Engineer: The target is a MarR family DNA-binding transcriptional regulator from Barrientosiimonas, possibly just one domain: MGSTLAYDLHTLVRRLDREADRLLVPLGLSYRRYLTLLLVGELDGGTQRQVAETVDTSEAAMSRMLGALAGEGLVTIAPDAGNGHRKLVRLTADGRDLVDRASATLGDQLDDLVRSLGLDPDRLAAEVRTVREGLGA

The starting design is an 89-residue minibinder: MSLMEELLDLILDFFKGDPGAERAERVAERYERDPNEDDLRELERLVDRKLERIDREGGDISDETLDKYFQAKDALSGLRFFFKFFFAA

Structure prediction before any mutation:
């Protein structure tokens, strides 16, 4: 039997993801779509394949999701001039606005919870970051 | 129900009613008894191949199917996370 730390971290993340989904309902956004928009903004002109590979999903599924987001005016999808099969994806101004509003909605809710339990969120974050960096990320 | 069983059930939900359901169930049962890299990779492959087949055959992936696909991929990510820390030797 290994350490319970990995189990506790995984279950915590799963609960946080479900809470984020609930908090984003008023914006008409799931947490997965929020994370996708966030990644698209970080890549800024990345390909659909790059987005799909980064989150370990099929290119077909990501193409469908990005197509829906484009139909909502949140991203643009354009052919890559150097490769006719590749599609480049960027956030629109509305997409950036939605990401910003979603981020504000999610806010520091975890930090507030941690403080309400008598713990220090900055120290916890530093320890988690140290572990993450130790895995060779 | 254990977290592993919950994650495997989420994966199998993607195959409900699909011709590949029996194979997915056999691999999931084998993984639950003896977690190993080959079975985990097979589960990952089966999920992706089902979606690719649907896309190729119809070109229309319903929102329900897409949601279940992402649910299965999240569950697979969880299984791979636990495999790395508890079962890889």
């Amino acid at each position: 039997m290994g350490s319970t730390l990995a189990y506790d971290l995984h279950t915590l993340v799963r609960r946080l993801d479900r809470e984020a989904d609930r908090l984003l309902v008023p914006l008409g956004l799931s947490y997965r779509r929020y994370l996708t928009l966030l990644l698209v903004g970080e890549l800024d002109g990345g390909t659909q394949r790059q987005v799909a590979e980064t989150v370990d999903t099929s290119e077909a599924a990501m193409s469908r999701m990005l197509g829906a987001l484009a139909g909502e005016g949140l991203v643009t999808i354009a052919p890559d001039a150097g490769n006719g099969h590749r599609k480049l994806v960027r956030l629109t101004a509305d997409g950036r606005d939605l990401v910003d509003r979603a981020s504000a909605t999610l806010g520091d809710q975890l930090d507030d919870l941690v403080r309400s339990l008598g713990l220090d969120p900055d120290r916890l974050a530093a320890e988690v970051r140290t572990v993450r960096e130790g895995l060779g990320a | 129900m254990s977290l592993m069983e919950e994650l495997l059930d989420l994966i199998l939900d993607f195959f409900k009613g699909d011709p590949g359901a029996e194979r997915a169930e056999r691999v999931a049962e084998r993984y639950e008894r003896d977690p190993n890299e080959d079975d985990l990779r097979e589960l990952e492959r089966l999920v992706d191949r089902k979606l690719e087949r649907i896309d190729r055959e119809g070109g229309d992936i319903s929102d329900e199917t897409l949601d279940k696909y992402f649910q299965a991929k999240d569950a697979l990510s969880g299984l791979r996370f636990f495999f790395k820390f508890f079962f890889a030797a």

Where does it sit?

Analyst: Its fourth helix, helped by the first and third, covers two target patches: the helix carrying A6, Y7 and H10, and the stretch from D56 to M65, with R32 nearby. All structures and binding effects here are computed estimates awaiting experimental confirmation. Each variant mutates the incumbent, the best binder so far.

Engineer: Binder K73 hydrogen-bonds to the target's D56 backbone and touches T57, while D74 pairs with target R32. Judge K73R with D74Q: does predicted binding drop?

Analyst: Yes, it drops, and no reliable pose emerges. Glutamine lacks the charge for that salt bridge, though the bulkier arginine could also be responsible.

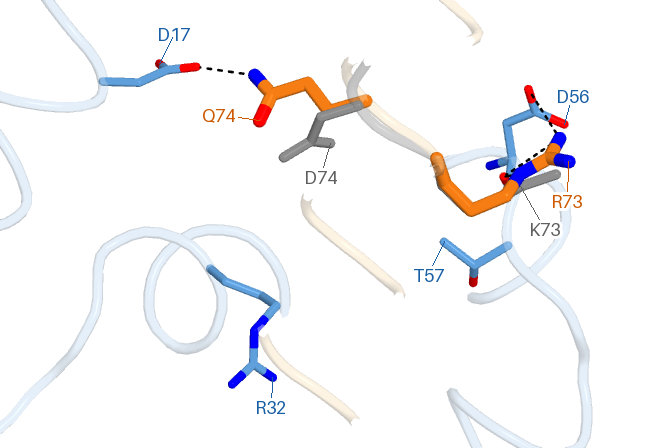
K73R and D74Q near target R32, D56 and T57, with old side chains gray, new ones orange and target residues blue. Here and below, any dashes link polar atoms that lie close in one sampled model; some don't hold up in repeat predictions, and the text doesn't count them.

Engineer: Binder D48 has no stable contact, and F86 rests on target G2, S3 and A6. What would you expect from D48E with F86L?

Analyst: Probably weaker binding. E48 grazes target S58, L86 finds no lasting partner, and binder D63 gains a salt bridge to target R33. Lost ring packing may contribute, but neither mutation is tested alone.

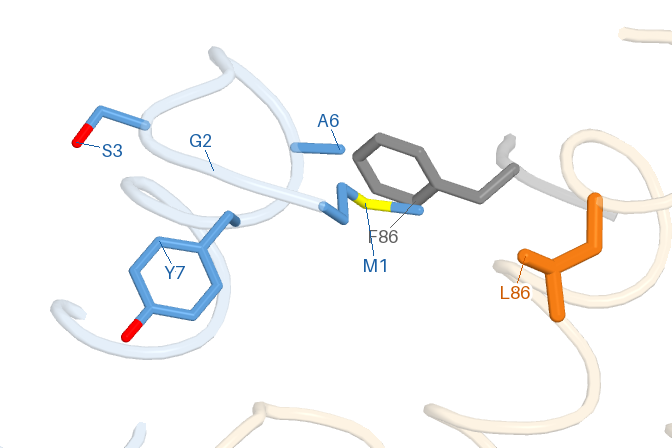
F86L beside target G2, S3 and A6.

Engineer: Binder L66, in helix 4, lies against target A61 and R64. Would L66R with F86W bind better or worse?

Analyst: Far worse, by prediction, with the placement uncertain. Arginine would bring positive charge beside target R64, and tryptophan may crowd the site.

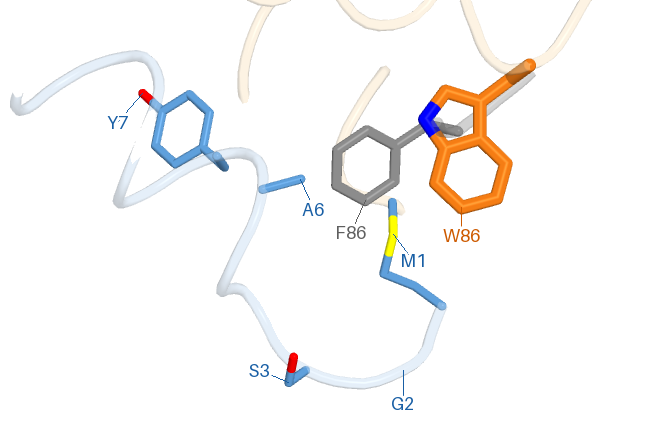
F86W beside target G2, S3 and A6.

Engineer: Binder E52, in helix 3, has no regular partner. Does E52D with F86V enhance binding?

Analyst: Yes, in the model, and this becomes the incumbent. D52 brushes target S58, while V86 makes no consistent contact, so the ring at 86 appears dispensable here. The contacts leave the gain unexplained.

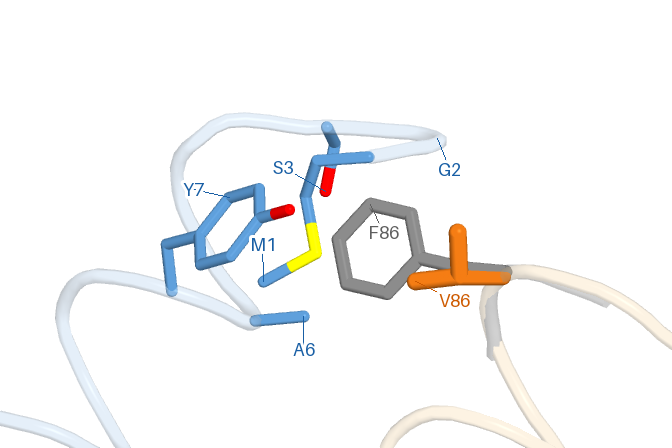
F86V beside target G2, S3 and A6.

Engineer: Binder L51 touches target A61, and K73 bonds to the target's D56 backbone. Does L51H with K73Y reduce affinity?

Analyst: Yes, predicted affinity falls sharply, and no pose is convincing. Histidine puts a polar ring against a methyl group, and tyrosine may not reproduce lysine's flexible reach.

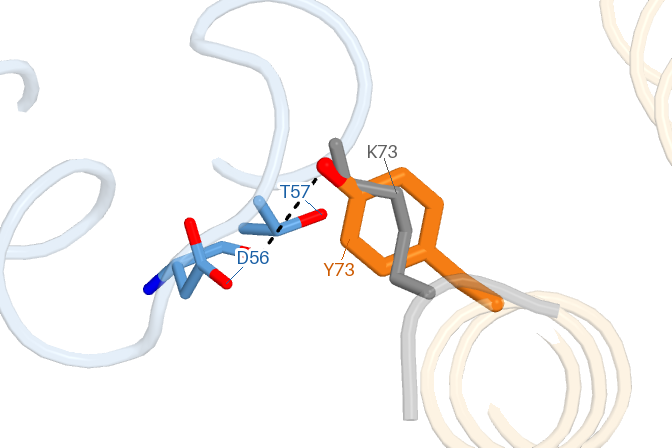
K73Y near target D56 and T57.

Engineer: Binder L7, in helix 1, leans on target R14, and D63 pairs with target R64. With L7F and D63P, does binding drop?

Analyst: Yes, steeply in the prediction, leaving no dependable pose. Proline removes the charge and could distort helix 4, while phenylalanine may be too large.

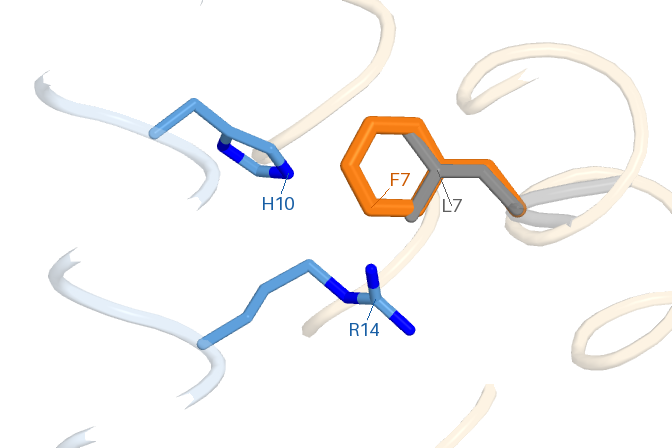
L7F near target H10 and R14, overlaid on the incumbent's pose.

Engineer: Binder L3 lies across target Y7, H10, T11 and R14, and L51 meets target A61. What should L3E with L51I do?

Analyst: Probably strengthen binding, and both carry forward. E3 keeps that packing while adding a hydrogen bond to H10 and a salt bridge to R14. I51 only skims S58 and A61, but binder F70 gains target A61 and M62. Matching the arginine's charge plausibly helps, although the mutations arrive together.

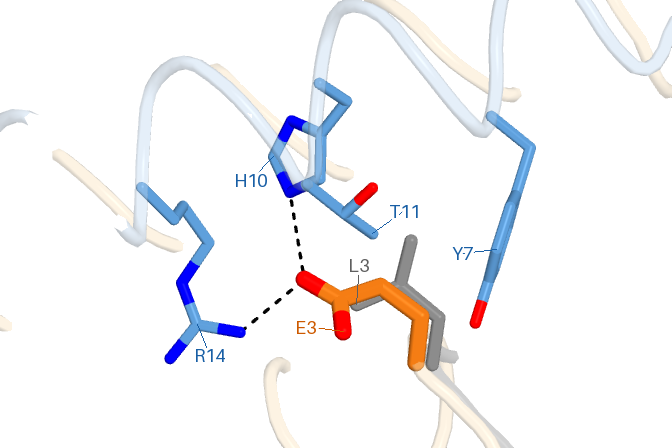
L3E among target Y7, H10, T11 and R14.

Engineer: Binder D52 now hydrogen-bonds to target S58, and F70 contacts target R32, T57, A61, M62 and M65. Is D52A with F70N better or worse than the incumbent?

Analyst: Much worse, as modelled, with no trustworthy pose. Alanine cannot make that bond, and a small amide probably cannot replace a ring nestled against two methionines.

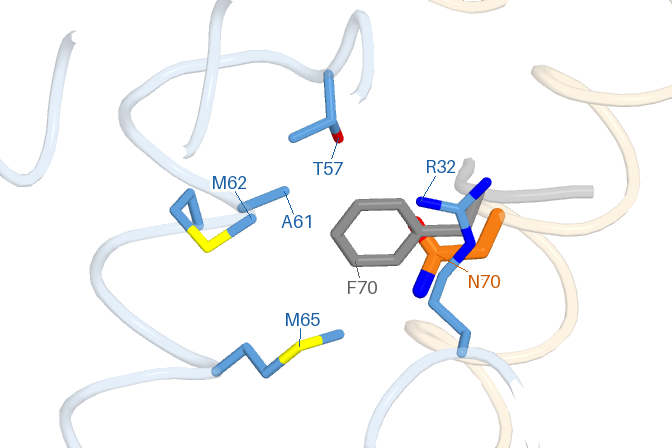
F70N among target R32, T57, A61, M62 and M65.

Engineer: Binder E3 engages target H10 and R14, and F70 still fills its patch. Does E3Q with F70Q enhance binding?

Analyst: No, computed binding falls heavily, and the pose is unresolved. One mutation removes a charge and the other a hydrophobic ring, and either could explain it.

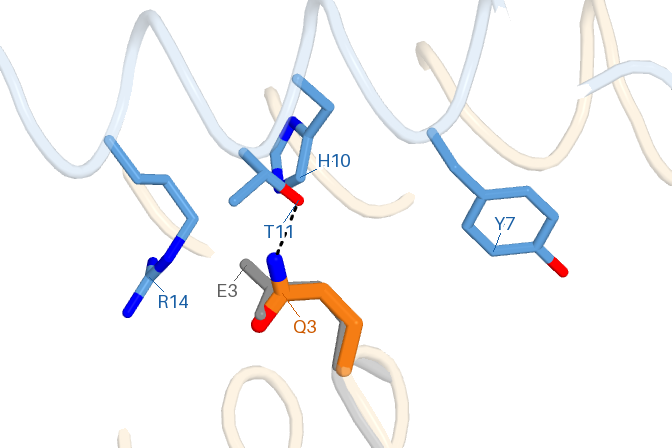
E3Q among target Y7, H10, T11 and R14.

Engineer: Binder D52 bonds to target S58, while Y69 bonds to that serine's backbone and packs against it, T57 and A61. Does D52N with Y69F reduce affinity?

Analyst: Yes, a large reduction is predicted. N52 merely grazes target A60, and F69 still touches S58 and A61 but has no hydroxyl. Binder I61 and D63 let go of target R64, which D55 and G59 pick up. Losing both bonds to S58 may let the binder slip.

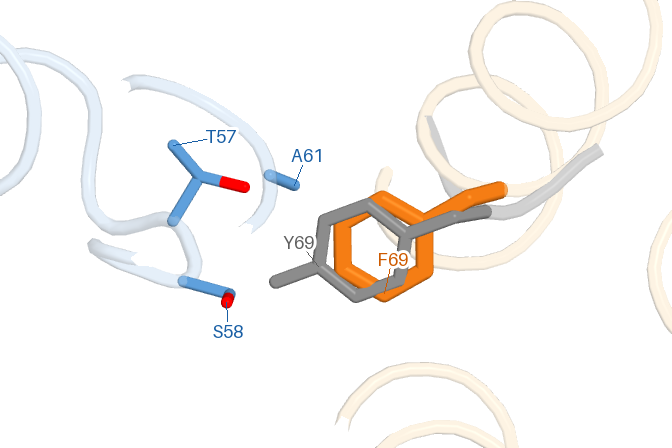
Y69F near target T57, S58 and A61.

Engineer: Binder E44 has no steady partner, and F82 sits on target Y7 and H10. Judge E44N with F82L: does binding drop?

Analyst: No, it climbs in the model, giving a new incumbent. N44 lightly meets target D56, and L82 keeps H10, while binder F85 and V86 gain target A6. A smaller residue may let helix 4 settle, and removing an acid near D56 may ease repulsion.

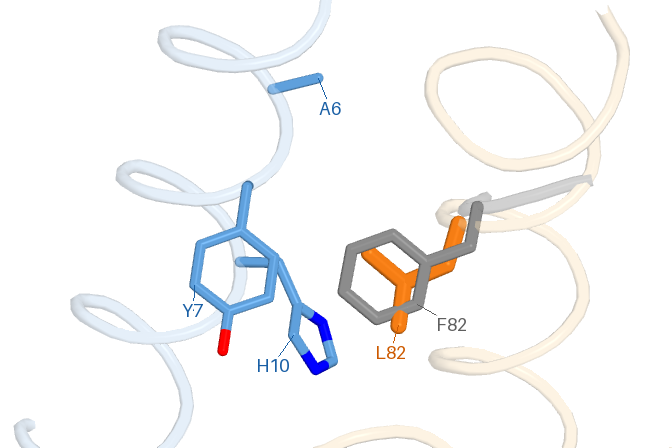
F82L near target A6, Y7 and H10.

Engineer: Binder L82 covers target H10, and V86 now touches target S3, A6 and Y7. What do you expect from L82Q with V86L?

Analyst: Probably weaker binding. Q82 scarcely reaches H10, L86 loses S3, and binder E3 loses Y7. This surface seems to prefer compact hydrophobic side chains.

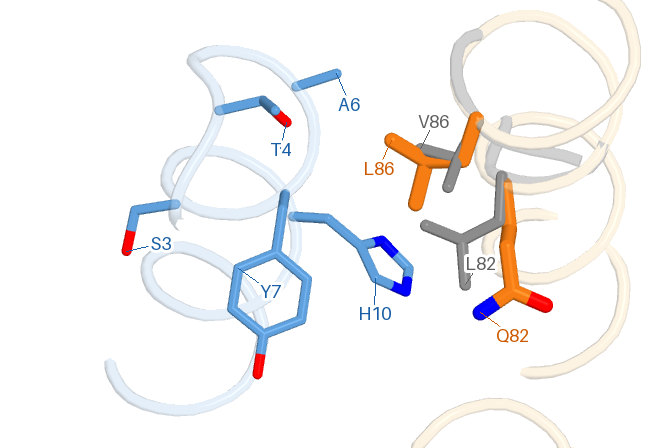
V86L and L82Q near target S3, A6, Y7 and H10.

Engineer: Binder E6 forms a salt bridge with target R14, and F81 rests on target A6 and H10. Would E6K with F81Y bind better or worse?

Analyst: Neither; the prediction is about the same, so the incumbent stays. K6 hardly touches R14, while Y81 keeps its packing and adds a hydrogen bond to the A6 backbone. The two effects may cancel.

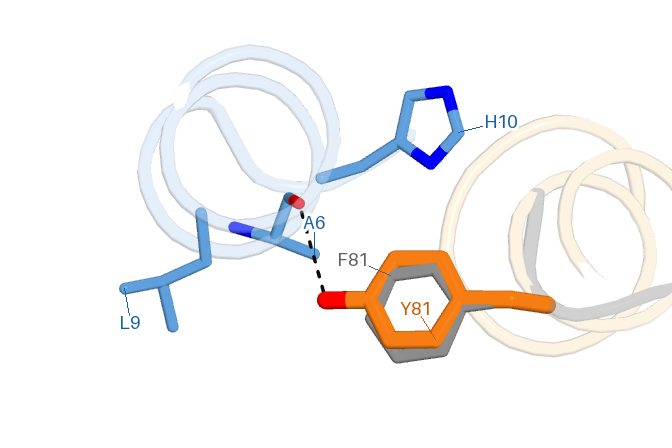
F81Y near target A6, L9 and H10.

Engineer: Binder L66 contacts target A61, R64 and M65, and L82 contacts target H10. Does L66I with L82F enhance binding?

Analyst: No, predicted binding is greatly reduced. I66 misses M65. F82 regains Y7, but binder F85 loses target A6 and V86 loses Y7. Isoleucine's branching may fit poorly, and the ring may prop the helix away.

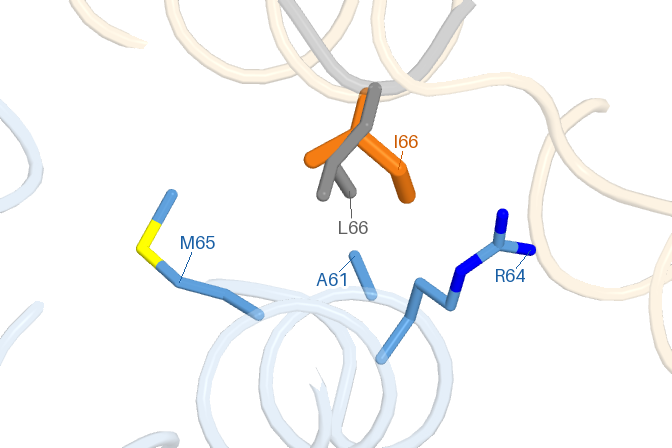
L66I near target A61, R64 and M65.

Engineer: Binder L7 touches target R14, and loop residue I61 holds target R64 through packing and a backbone hydrogen bond. Does L7I with I61L reduce affinity?

Analyst: Yes, markedly, according to the model. I7 adds target H10, but L61 keeps only its packing, and binder L66 loses target M65. Even an isomer swap may shift the loop.

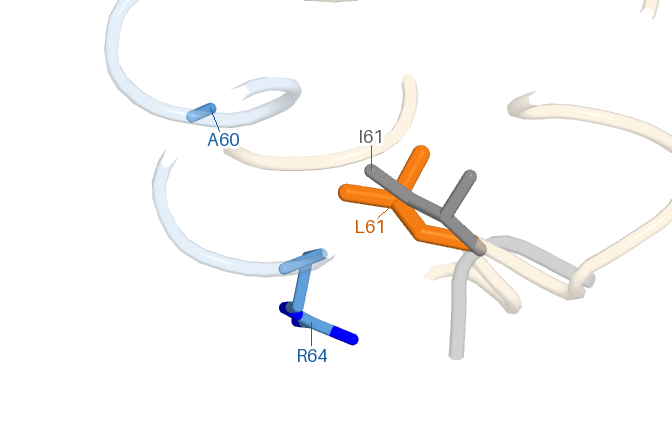
I61L near target A60 and R64.

Engineer: Binder Y69 bonds to the target's S58 backbone, and G78 just skims target H10. With Y69P and G78R, does binding drop?

Analyst: Yes, the computed drop is large, and no clear pose forms. Proline removes the ring and probably disrupts helix 4, while arginine adds bulk and positive charge near target R14.

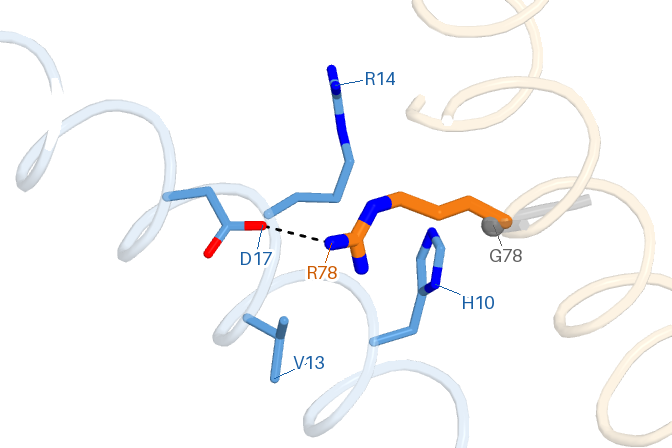
G78R near target H10, R14 and D17.

Engineer: Binder K73 meets target T57 and the D56 backbone, and F85 meets target A6. What would K73W with F85W do?

Analyst: Probably weaken binding. W73 keeps those contacts and adds packing on D56, and W85 adds a backbone bond to target S3. However, binder D52 loses its bond to target S58, and Y69 shifts from T57 toward S58. The larger rings may displace their neighbors.

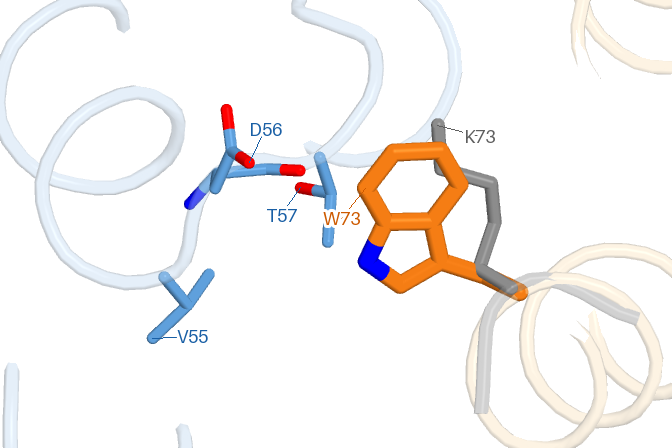
K73W near target V55, D56 and T57.

Engineer: Which design comes out best overall?

Analyst: The one carrying L3E, E44N, L51I, E52D, F82L and F86V, which is predicted to bind far better than the start, with a confident interface: MSEMEELLDLILDFFKGDPGAERAERVAERYERDPNEDDLRELNRLVDRKIDRIDREGGDISDETLDKYFQAKDALSGLRFLFKFVFAA

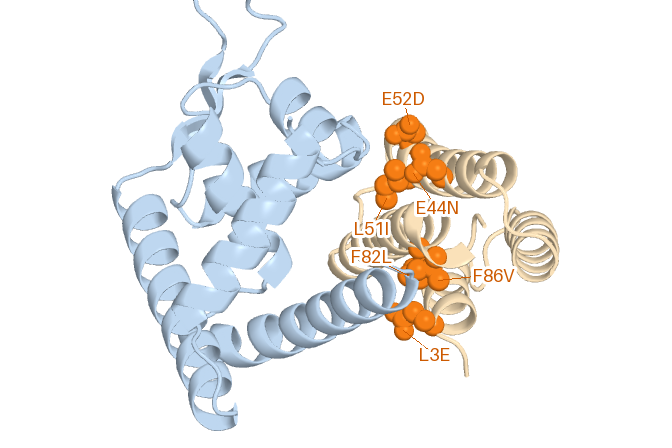
The final complex, with the target pale blue, the binder pale orange and side chains that differ from the start as orange spheres.

Engineer: What does this target want from a binder?

Analyst: The predictions favor acids facing its arginines: binder E3 at R14, D60 and D63 at R64, and D74 at R32. Binder E6 also pairs with R14 but seems more negotiable. They favor hydrophobic L66 and F70 against target A61 and M65, with binder D52 and Y69 hydrogen-bonding to target S58, K73 to the D56 backbone, and I61 to R64. Along target A6, Y7 and H10, they favor rings at binder 81 and 85 and the smaller L82 and V86.

Since the mutations come in pairs, individual roles remain inferences. The predictions argue against prolines in helix 4, polar replacements at binder 66, 70 or 82, extra bulk at 73, and assuming that leucine and isoleucine are interchangeable.